Changes to a nanobody directed at 8-oxo-dGTP diphosphatase

The target is 8-oxo-dGTP diphosphatase from a Porticoccaceae bacterium: MNVVIGIISRCNDIKIDEVLISKRPKGSLQGDLWEFPGGKIETEEAEFDALRRELKEELDINVSVAEKVLQFSHKYPEELIVFSVWYVRDFNGNATGKEGQKIAWVSCEKLKEYSFPVANTSILRWISQNI

The starting nanobody, numbered sequentially along its chain, is: EVQLVESGGGLVQAGGFLRLSCELRGSTLDNVTVAWFRQAPGKEREFVAGMGLDTDYAEFVKGRFTISRDNAKSTVYLQMSSLKPEDTAIYFCARTDDPGIIPLNGEYDYWGRGTQVTVSS

Backbone model:
Amino acid sequence: MNVVIGIISRCNDIKIDEVLISKRPKGSLQGDLWEFPGGKIETEEAEFDALRRELKEELDINVSVAEKVLQFSHKYPEELIVFSVWYVRDFNGNATGKEGQKIAWVSCEKLKEYSFPVANTSILRWISQNI
Amino acid sequence: EVQLVESGGGLVQAGGFLRLSCELRGSTLDNVTVAWFRQAPGKEREFVAGMGLDTDYAEFVKGRFTISRDNAKSTVYLQMSSLKPEDTAIYFCARTDDPGIIPLNGEYDYWGRGTQVTVSS
Repeated sequence: MNVVIGIISRCNDIKIDEVLISKRPKGSLQGDLWEFPGGKIETEEAEFDALRRELKEELDINVSVAEKVLQFSHKYPEELIVFSVWYVRDFNGNATGKEGQKIAWVSCEKLKEYSFPVANTSILRWISQNI
Repeated sequence: EVQLVESGGGLVQAGGFLRLSCELRGSTLDNVTVAWFRQAPGKEREFVAGMGLDTDYAEFVKGRFTISRDNAKSTVYLQMSSLKPEDTAIYFCARTDDPGIIPLNGEYDYWGRGTQVTVSS
């Protein structure tokens, strides 16, 4: 399965970079972990188109410029998932949890205070090294 | 000590072919990702192709370039076809010690010195 992930950043009034994270409202087997927004790439869908569609659906934002920064895979029981990670460089709109999820803008330094799935380790490392 | 040695660059006419080689000296290809980057004069270095457990290609080279490997020789190849003048650059190989990731932004642990590719019109 192929998944796109968006790293969406902003600079606050004191010039500290923040990234957008979300947490789904429904209970899960994973115990309400935080995640980066994104979703499944549909058959014959380009990665950037999938990114735009998912971020519009989940957050009500319109991505205009993004670049791919990382690809990694993680093997779950009975399934391999390939993650394509995109850094969102320009977007319009104000992010809201359109699907009822909680959202938070979190400084890169404070991300360590949040619980993420183990598969997100590479994304967190990239953020610490690049933002 | 790990060293990456590129070879196979040169002068070629547009529409031509080259095969670049990246030999990993002092290690094997086990548990690594190897990637090719290129840098044209006055431009930033850019990702071309990468191979670990999976592969990825920059959009501007899909269908023209193929990355491959020979484990016995500890060598990664970039087969280049349908070359264009805009492919003129120094080509670098790079390695990171995690086969599960392909960084596109140049965050690699080891870099070769590069090999020049020049495509004339």

All structures and binding outcomes described here are computed predictions, not measurements.

The first mutant is D56→K + I101→V. In the starting nanobody, which serves as the reference until a mutant surpasses it, D56 of CDR2 forms a salt bridge with target K68 and lies against target Q71, while I101 of CDR3 packs on target F72. Predicted binding is reduced, and the reference stands. No reliable pose emerges, but a lysine at 56 would plausibly be repelled by the target lysine that the aspartate attracted.

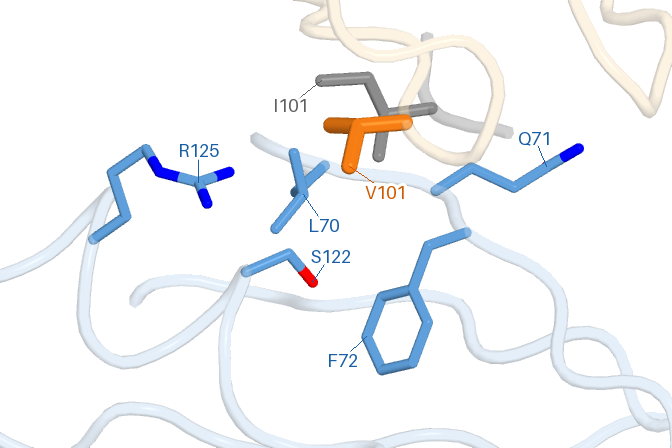
I101→V beside target L70, Q71 and F72, with the old side chain in gray, the new one in orange and the target in blue. In every panel, a dashed line is a polar contact in that particular model; a bond that most other predictions lack is treated as absent in the text.

D56→I + G100→D + I102→R removes the same salt bridge and alters CDR3 residues whose backbones hydrogen-bond to a target strand, G100 to S73 and I102 to Q71. The mutant scores below the reference and cannot be placed with confidence. Backbone bonds need no particular side chain, but the new charges may be costly to bury beside them.

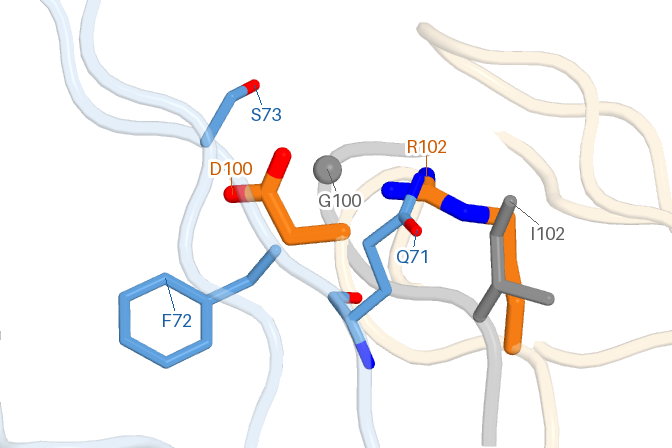
G100→D + I102→R overlaid on the reference pose, near target Q71, F72 and S73.

In I101→D + P103→Q, the isoleucine being replaced rests on target F72, and the CDR3 proline only grazes target V69 and L70. The pair is predicted to be deleterious, and the binding mode is uncertain. Aspartate is a poor partner for a nonpolar ring, and losing the proline may loosen the loop.

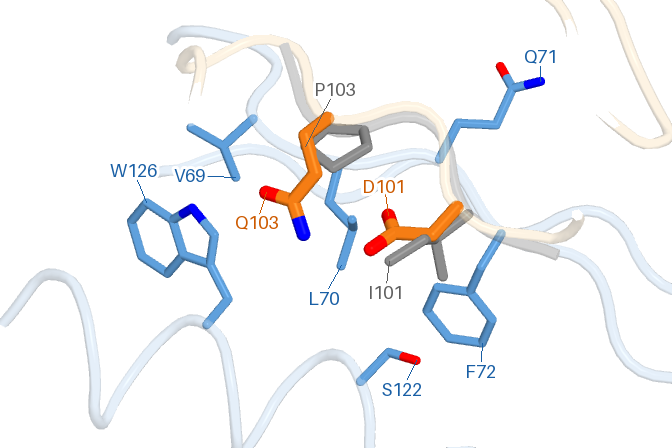
I101→D + P103→Q overlaid on the reference pose, near target V69, L70 and F72.

I101→V + L104→I + N105→L lies wholly in CDR3. Besides the contact of I101 with target F72, it affects L104, which covers target K68, V69 and L70 and shares a backbone hydrogen bond with V69, and N105, which hydrogen-bonds to target N130. Predicted binding is improved, and this mutant becomes the reference. V101 now packs on target L70, and I104 keeps the leucine's contacts. L105 lies against target E67 and V69, and its backbone hydrogen-bonds to V69 and W126. In CDR2, D54 gains contact with target V82, while D56 comes near the like charge of target E47. Closer backbone pairing with the strand is a likely benefit, although no single change can be credited.

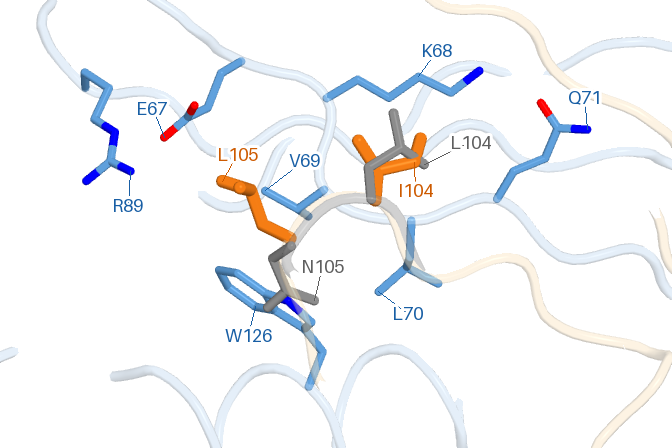
L104→I + N105→L beside target E67, K68, V69, L70 and W126.

D56→L + G100→W + D109→N follows. D56 touches target Q71 and is both attracted by K68 and close to E47, G100 pairs with the backbone of target S73, and D109 in CDR3 has no steady partner. This mutant scores far below the reference and is set aside. With no dependable pose, the contacts offer no explanation.

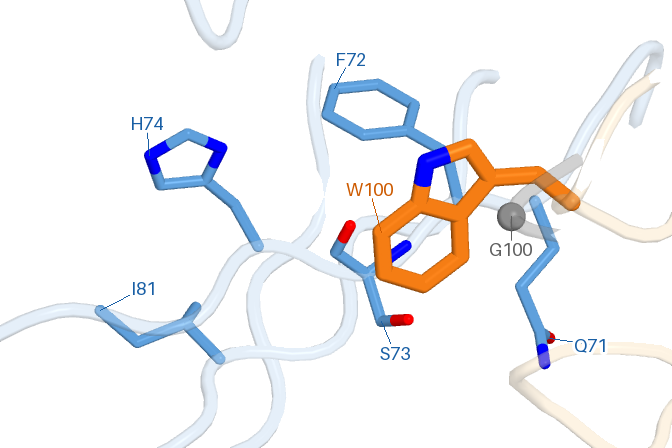
G100→W overlaid on the reference pose, near target Q71, F72, S73 and H74.

D56→A + I104→A + L105→V shortens the aspartate facing target K68 and Q71, along with the CDR3 pair that covers target E67 to L70. Predicted binding is reduced. The complex is not confidently modelled, though alanine at 104 would presumably leave much of that stretch uncovered.

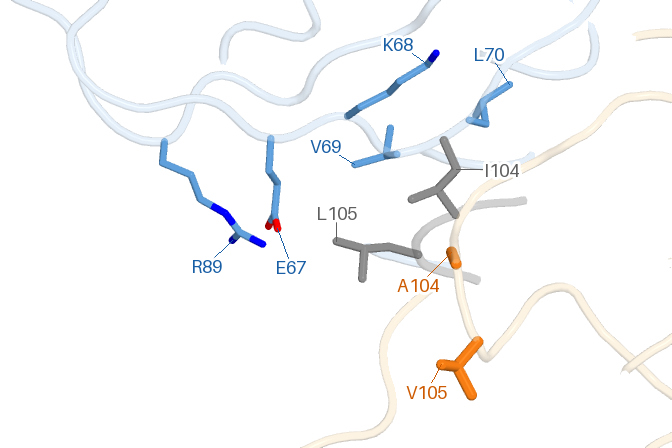
I104→A + L105→V overlaid on the reference pose, near target E67, K68, V69 and L70.

G100→V + I104→M + L105→Y alters both ends of the paired segment, where G100 bonds to target S73, and I104 and L105 to target V69. The combination is predicted to be strongly deleterious, and no clear pose results. Flexible methionine and bulky tyrosine may fit around V69 less well than branched aliphatic side chains do.

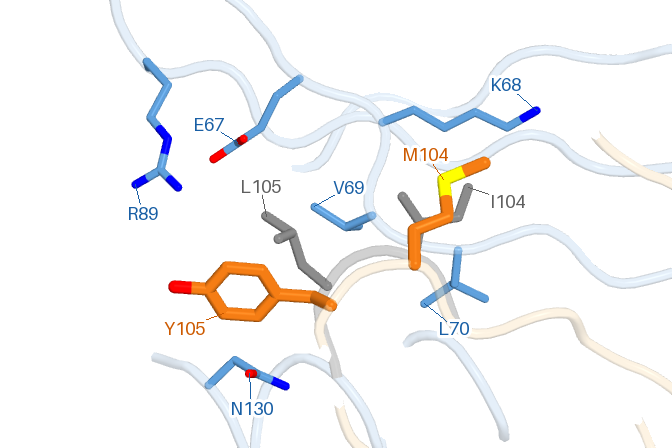
I104→M + L105→Y overlaid on the reference pose, near target E67, K68, V69 and L70.

D56→L + T96→I + G100→W again replaces the aspartate near target E47, K68 and Q71 and the glycine paired with target S73, together with T96, a CDR3 residue with no steady contact. Predicted binding is greatly improved, and all three changes are carried forward. L56 packs on target Q71, giving up the salt bridge but also the nearby like charge. W100 keeps the backbone bond to S73 and adds packing against it, while I96 brushes target R125. Elsewhere, V101 returns to target F72 and E107 meets target Q129, whereas D54 leaves target V82 and T55 loses a backbone hydrogen bond to target Q71.

Added nonpolar packing probably helps. Yet the same leucine and tryptophan scored far below the reference when accompanied by D109→N, which suggests that the nanobody benefits from keeping D109, gaining I96, or both.

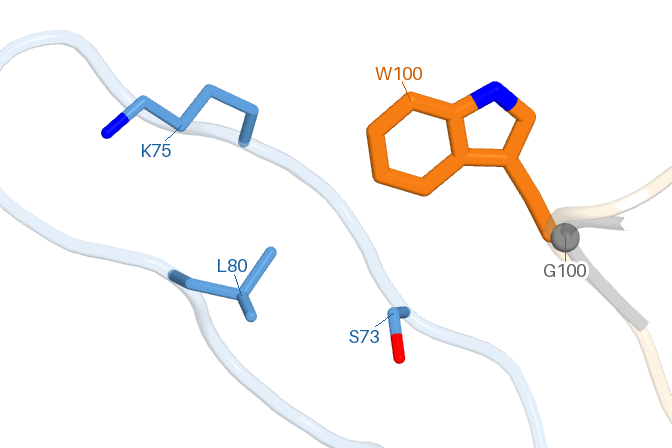
G100→W beside target S73, K75 and L80.

V101→A + I102→T + P103→E changes the middle of the paired segment. V101 rests on target F72, I102 pairs with the backbone of target Q71, and P103 lightly touches target V69 and L70. The mutant scores far below the reference and has no trustworthy pose. Less nonpolar surface and a new charge probably suit these largely hydrophobic neighbours poorly.

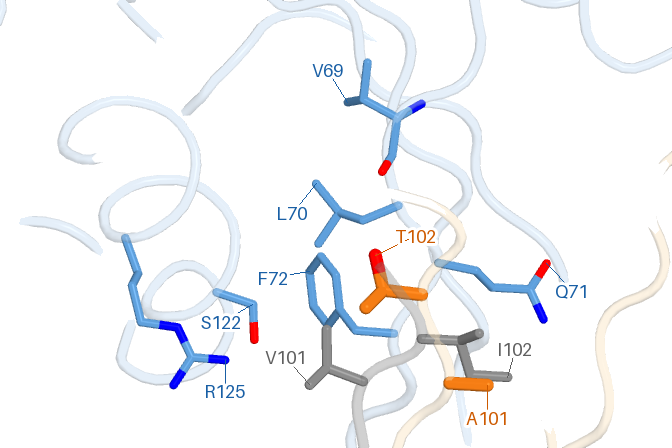
V101→A + I102→T overlaid on the reference pose, near target L70, Q71 and F72.

In T55→I + L56→N + P103→G, the CDR2 residues T55 and L56 meet target Q71, the first only marginally, and P103 skims target V69 and L70. Predicted binding is sharply reduced, with the placement unresolved. Asparagine may sacrifice the leucine's packing, and glycine may make CDR3 more costly to order.

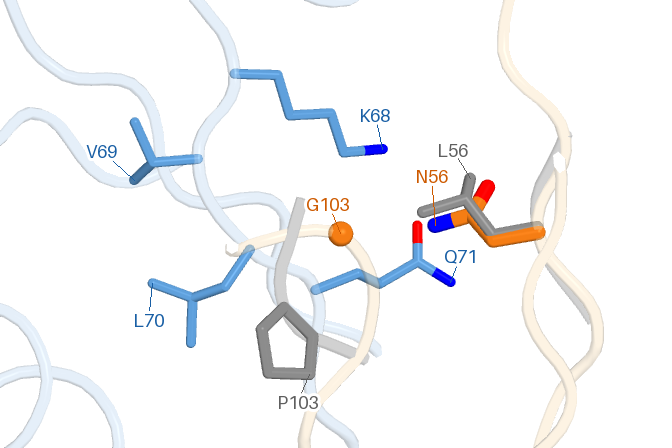
L56→N + P103→G overlaid on the reference pose, near target V69, L70 and Q71.

V101→L + L105→S + E107→L replaces the CDR3 residues lying against target F72, against E67 and V69, and against Q129, respectively. These changes are predicted to be strongly deleterious and yield no convincing complex. Serine would offer V69 little nonpolar surface, though either new leucine could also contribute.

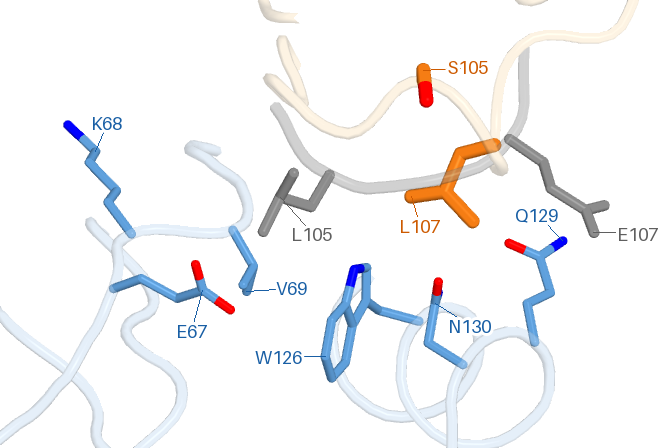
L105→S + E107→L overlaid on the reference pose, near target E67, V69, W126 and Q129.

D54→N + V101→S + G106→S involves D54, now hydrogen-bonded to target S73, V101 on target F72, and G106, which sits in CDR3 at the fringe of target W126 and N130. The result scores far below the reference. No firm pose is available, but serine at 101 would put a small polar group against the phenyl ring, and asparagine may be a weaker hydrogen-bond acceptor than aspartate.

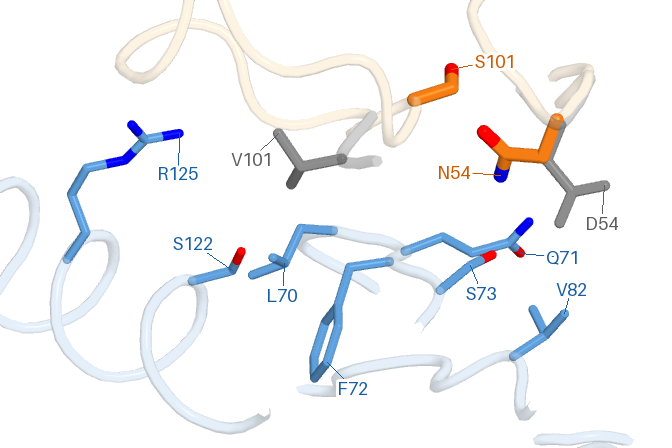
D54→N + V101→S overlaid on the reference pose, near target F72, S73 and V82.

D54→M + L56→F is confined to CDR2, where D54 bonds to target S73 and L56 packs on target Q71. Predicted binding is greatly reduced, and the nanobody finds no well-defined position. Methionine is unlikely to replace the aspartate's hydrogen bond, and phenylalanine may be too bulky beside Q71.

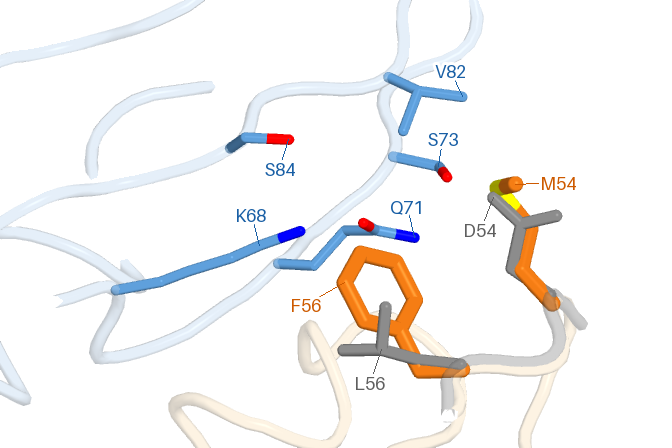
D54→M + L56→F overlaid on the reference pose, near target K68, Q71 and S73.

L56→Q + I96→W + L105→M exchanges the leucine on target Q71, the isoleucine just reaching target R125, and the leucine on target E67 and V69. The mutant scores below the reference and is not kept, although its interface can be modelled. Q56 hydrogen-bonds to Q71, W96 packs on R125, and M105 preserves the leucine's contacts. V101 gains target L70 and S122 and P103 gains L70, while I104 loses L70 and E107 loses target Q129. These contacts do not clearly account for the decline, but they show that new interactions need not improve predicted binding.

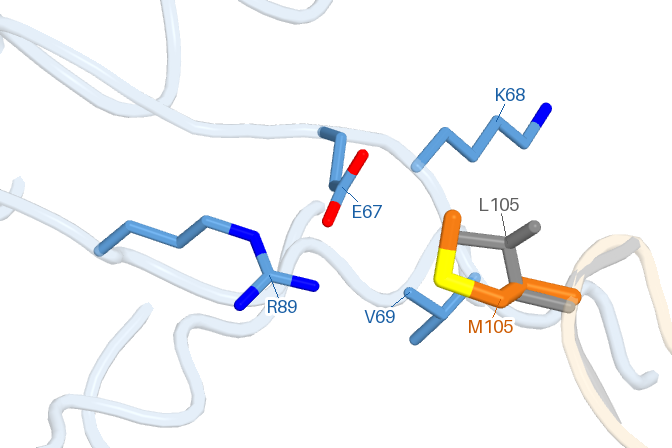
L105→M beside target E67, K68 and V69.

I104→L + L105→V concerns the CDR3 pair that covers target E67 to L70 and bonds to the backbone of V69. It is predicted to be beneficial and becomes the reference. L104, the starting residue restored, keeps the isoleucine's contacts. V105 retains the backbone bonds to target V69 and W126 and now packs on both, leaving E67. P103 settles onto target L70, and E107 loses target Q129. The shorter valine may fit better between strand and helix. Its earlier appearance in a lower-scoring mutant may reflect the accompanying alanines at 56 and 104.

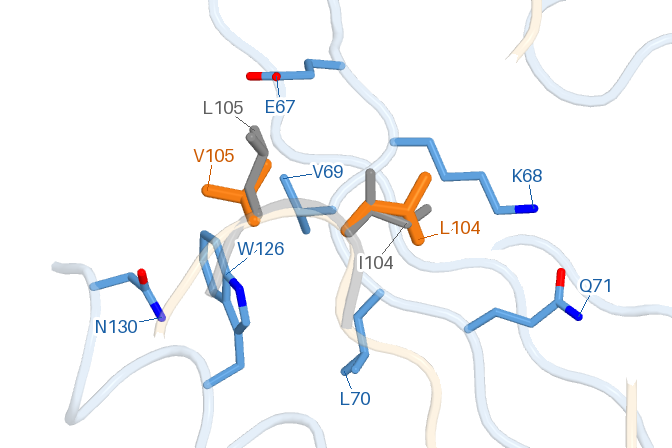
I104→L + L105→V beside target K68, V69, L70 and W126.

This mutant is the best design overall, with a confidently modelled interface and predicted binding far above that of the start. It carries D56→L + T96→I + G100→W + I101→V + N105→V, and its sequence is: EVQLVESGGGLVQAGGFLRLSCELRGSTLDNVTVAWFRQAPGKEREFVAGMGLDTLYAEFVKGRFTISRDNAKSTVYLQMSSLKPEDTAIYFCARIDDPWVIPLVGEYDYWGRGTQVTVSS

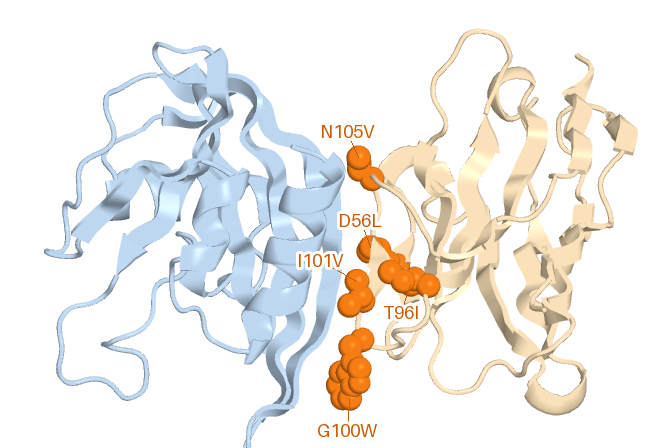
The final complex, with the target in pale blue, the nanobody in pale orange and the side chains that differ from the start as orange spheres.

For this target, the predictions favor a CDR3 that runs along the exposed strand, with the backbones of nanobody residues 100, 102, 104 and 105 bonding to target S73, Q71 and V69. The preferred side chains are nonpolar: tryptophan at 100 against target S73, valine at 101 on F72, isoleucine at 102, proline at 103 on L70, leucine or isoleucine at 104 over K68 to L70, and valine at 105 between V69 and W126. Flanking this segment, they favor leucine at 56 on target Q71 and isoleucine at 96, with aspartates retained at 54 and 109, which in the final model form a hydrogen bond to target S73 and a salt bridge with target R125, respectively.

The predictions disfavor combinations that bring charge into nanobody positions 100 to 103, place very small or polar side chains at 101 or a very small one at 104, remove P103, or replace D54 or D109. Because every mutant carries several changes, these preferences are inferred from combinations and are less certain for any one position.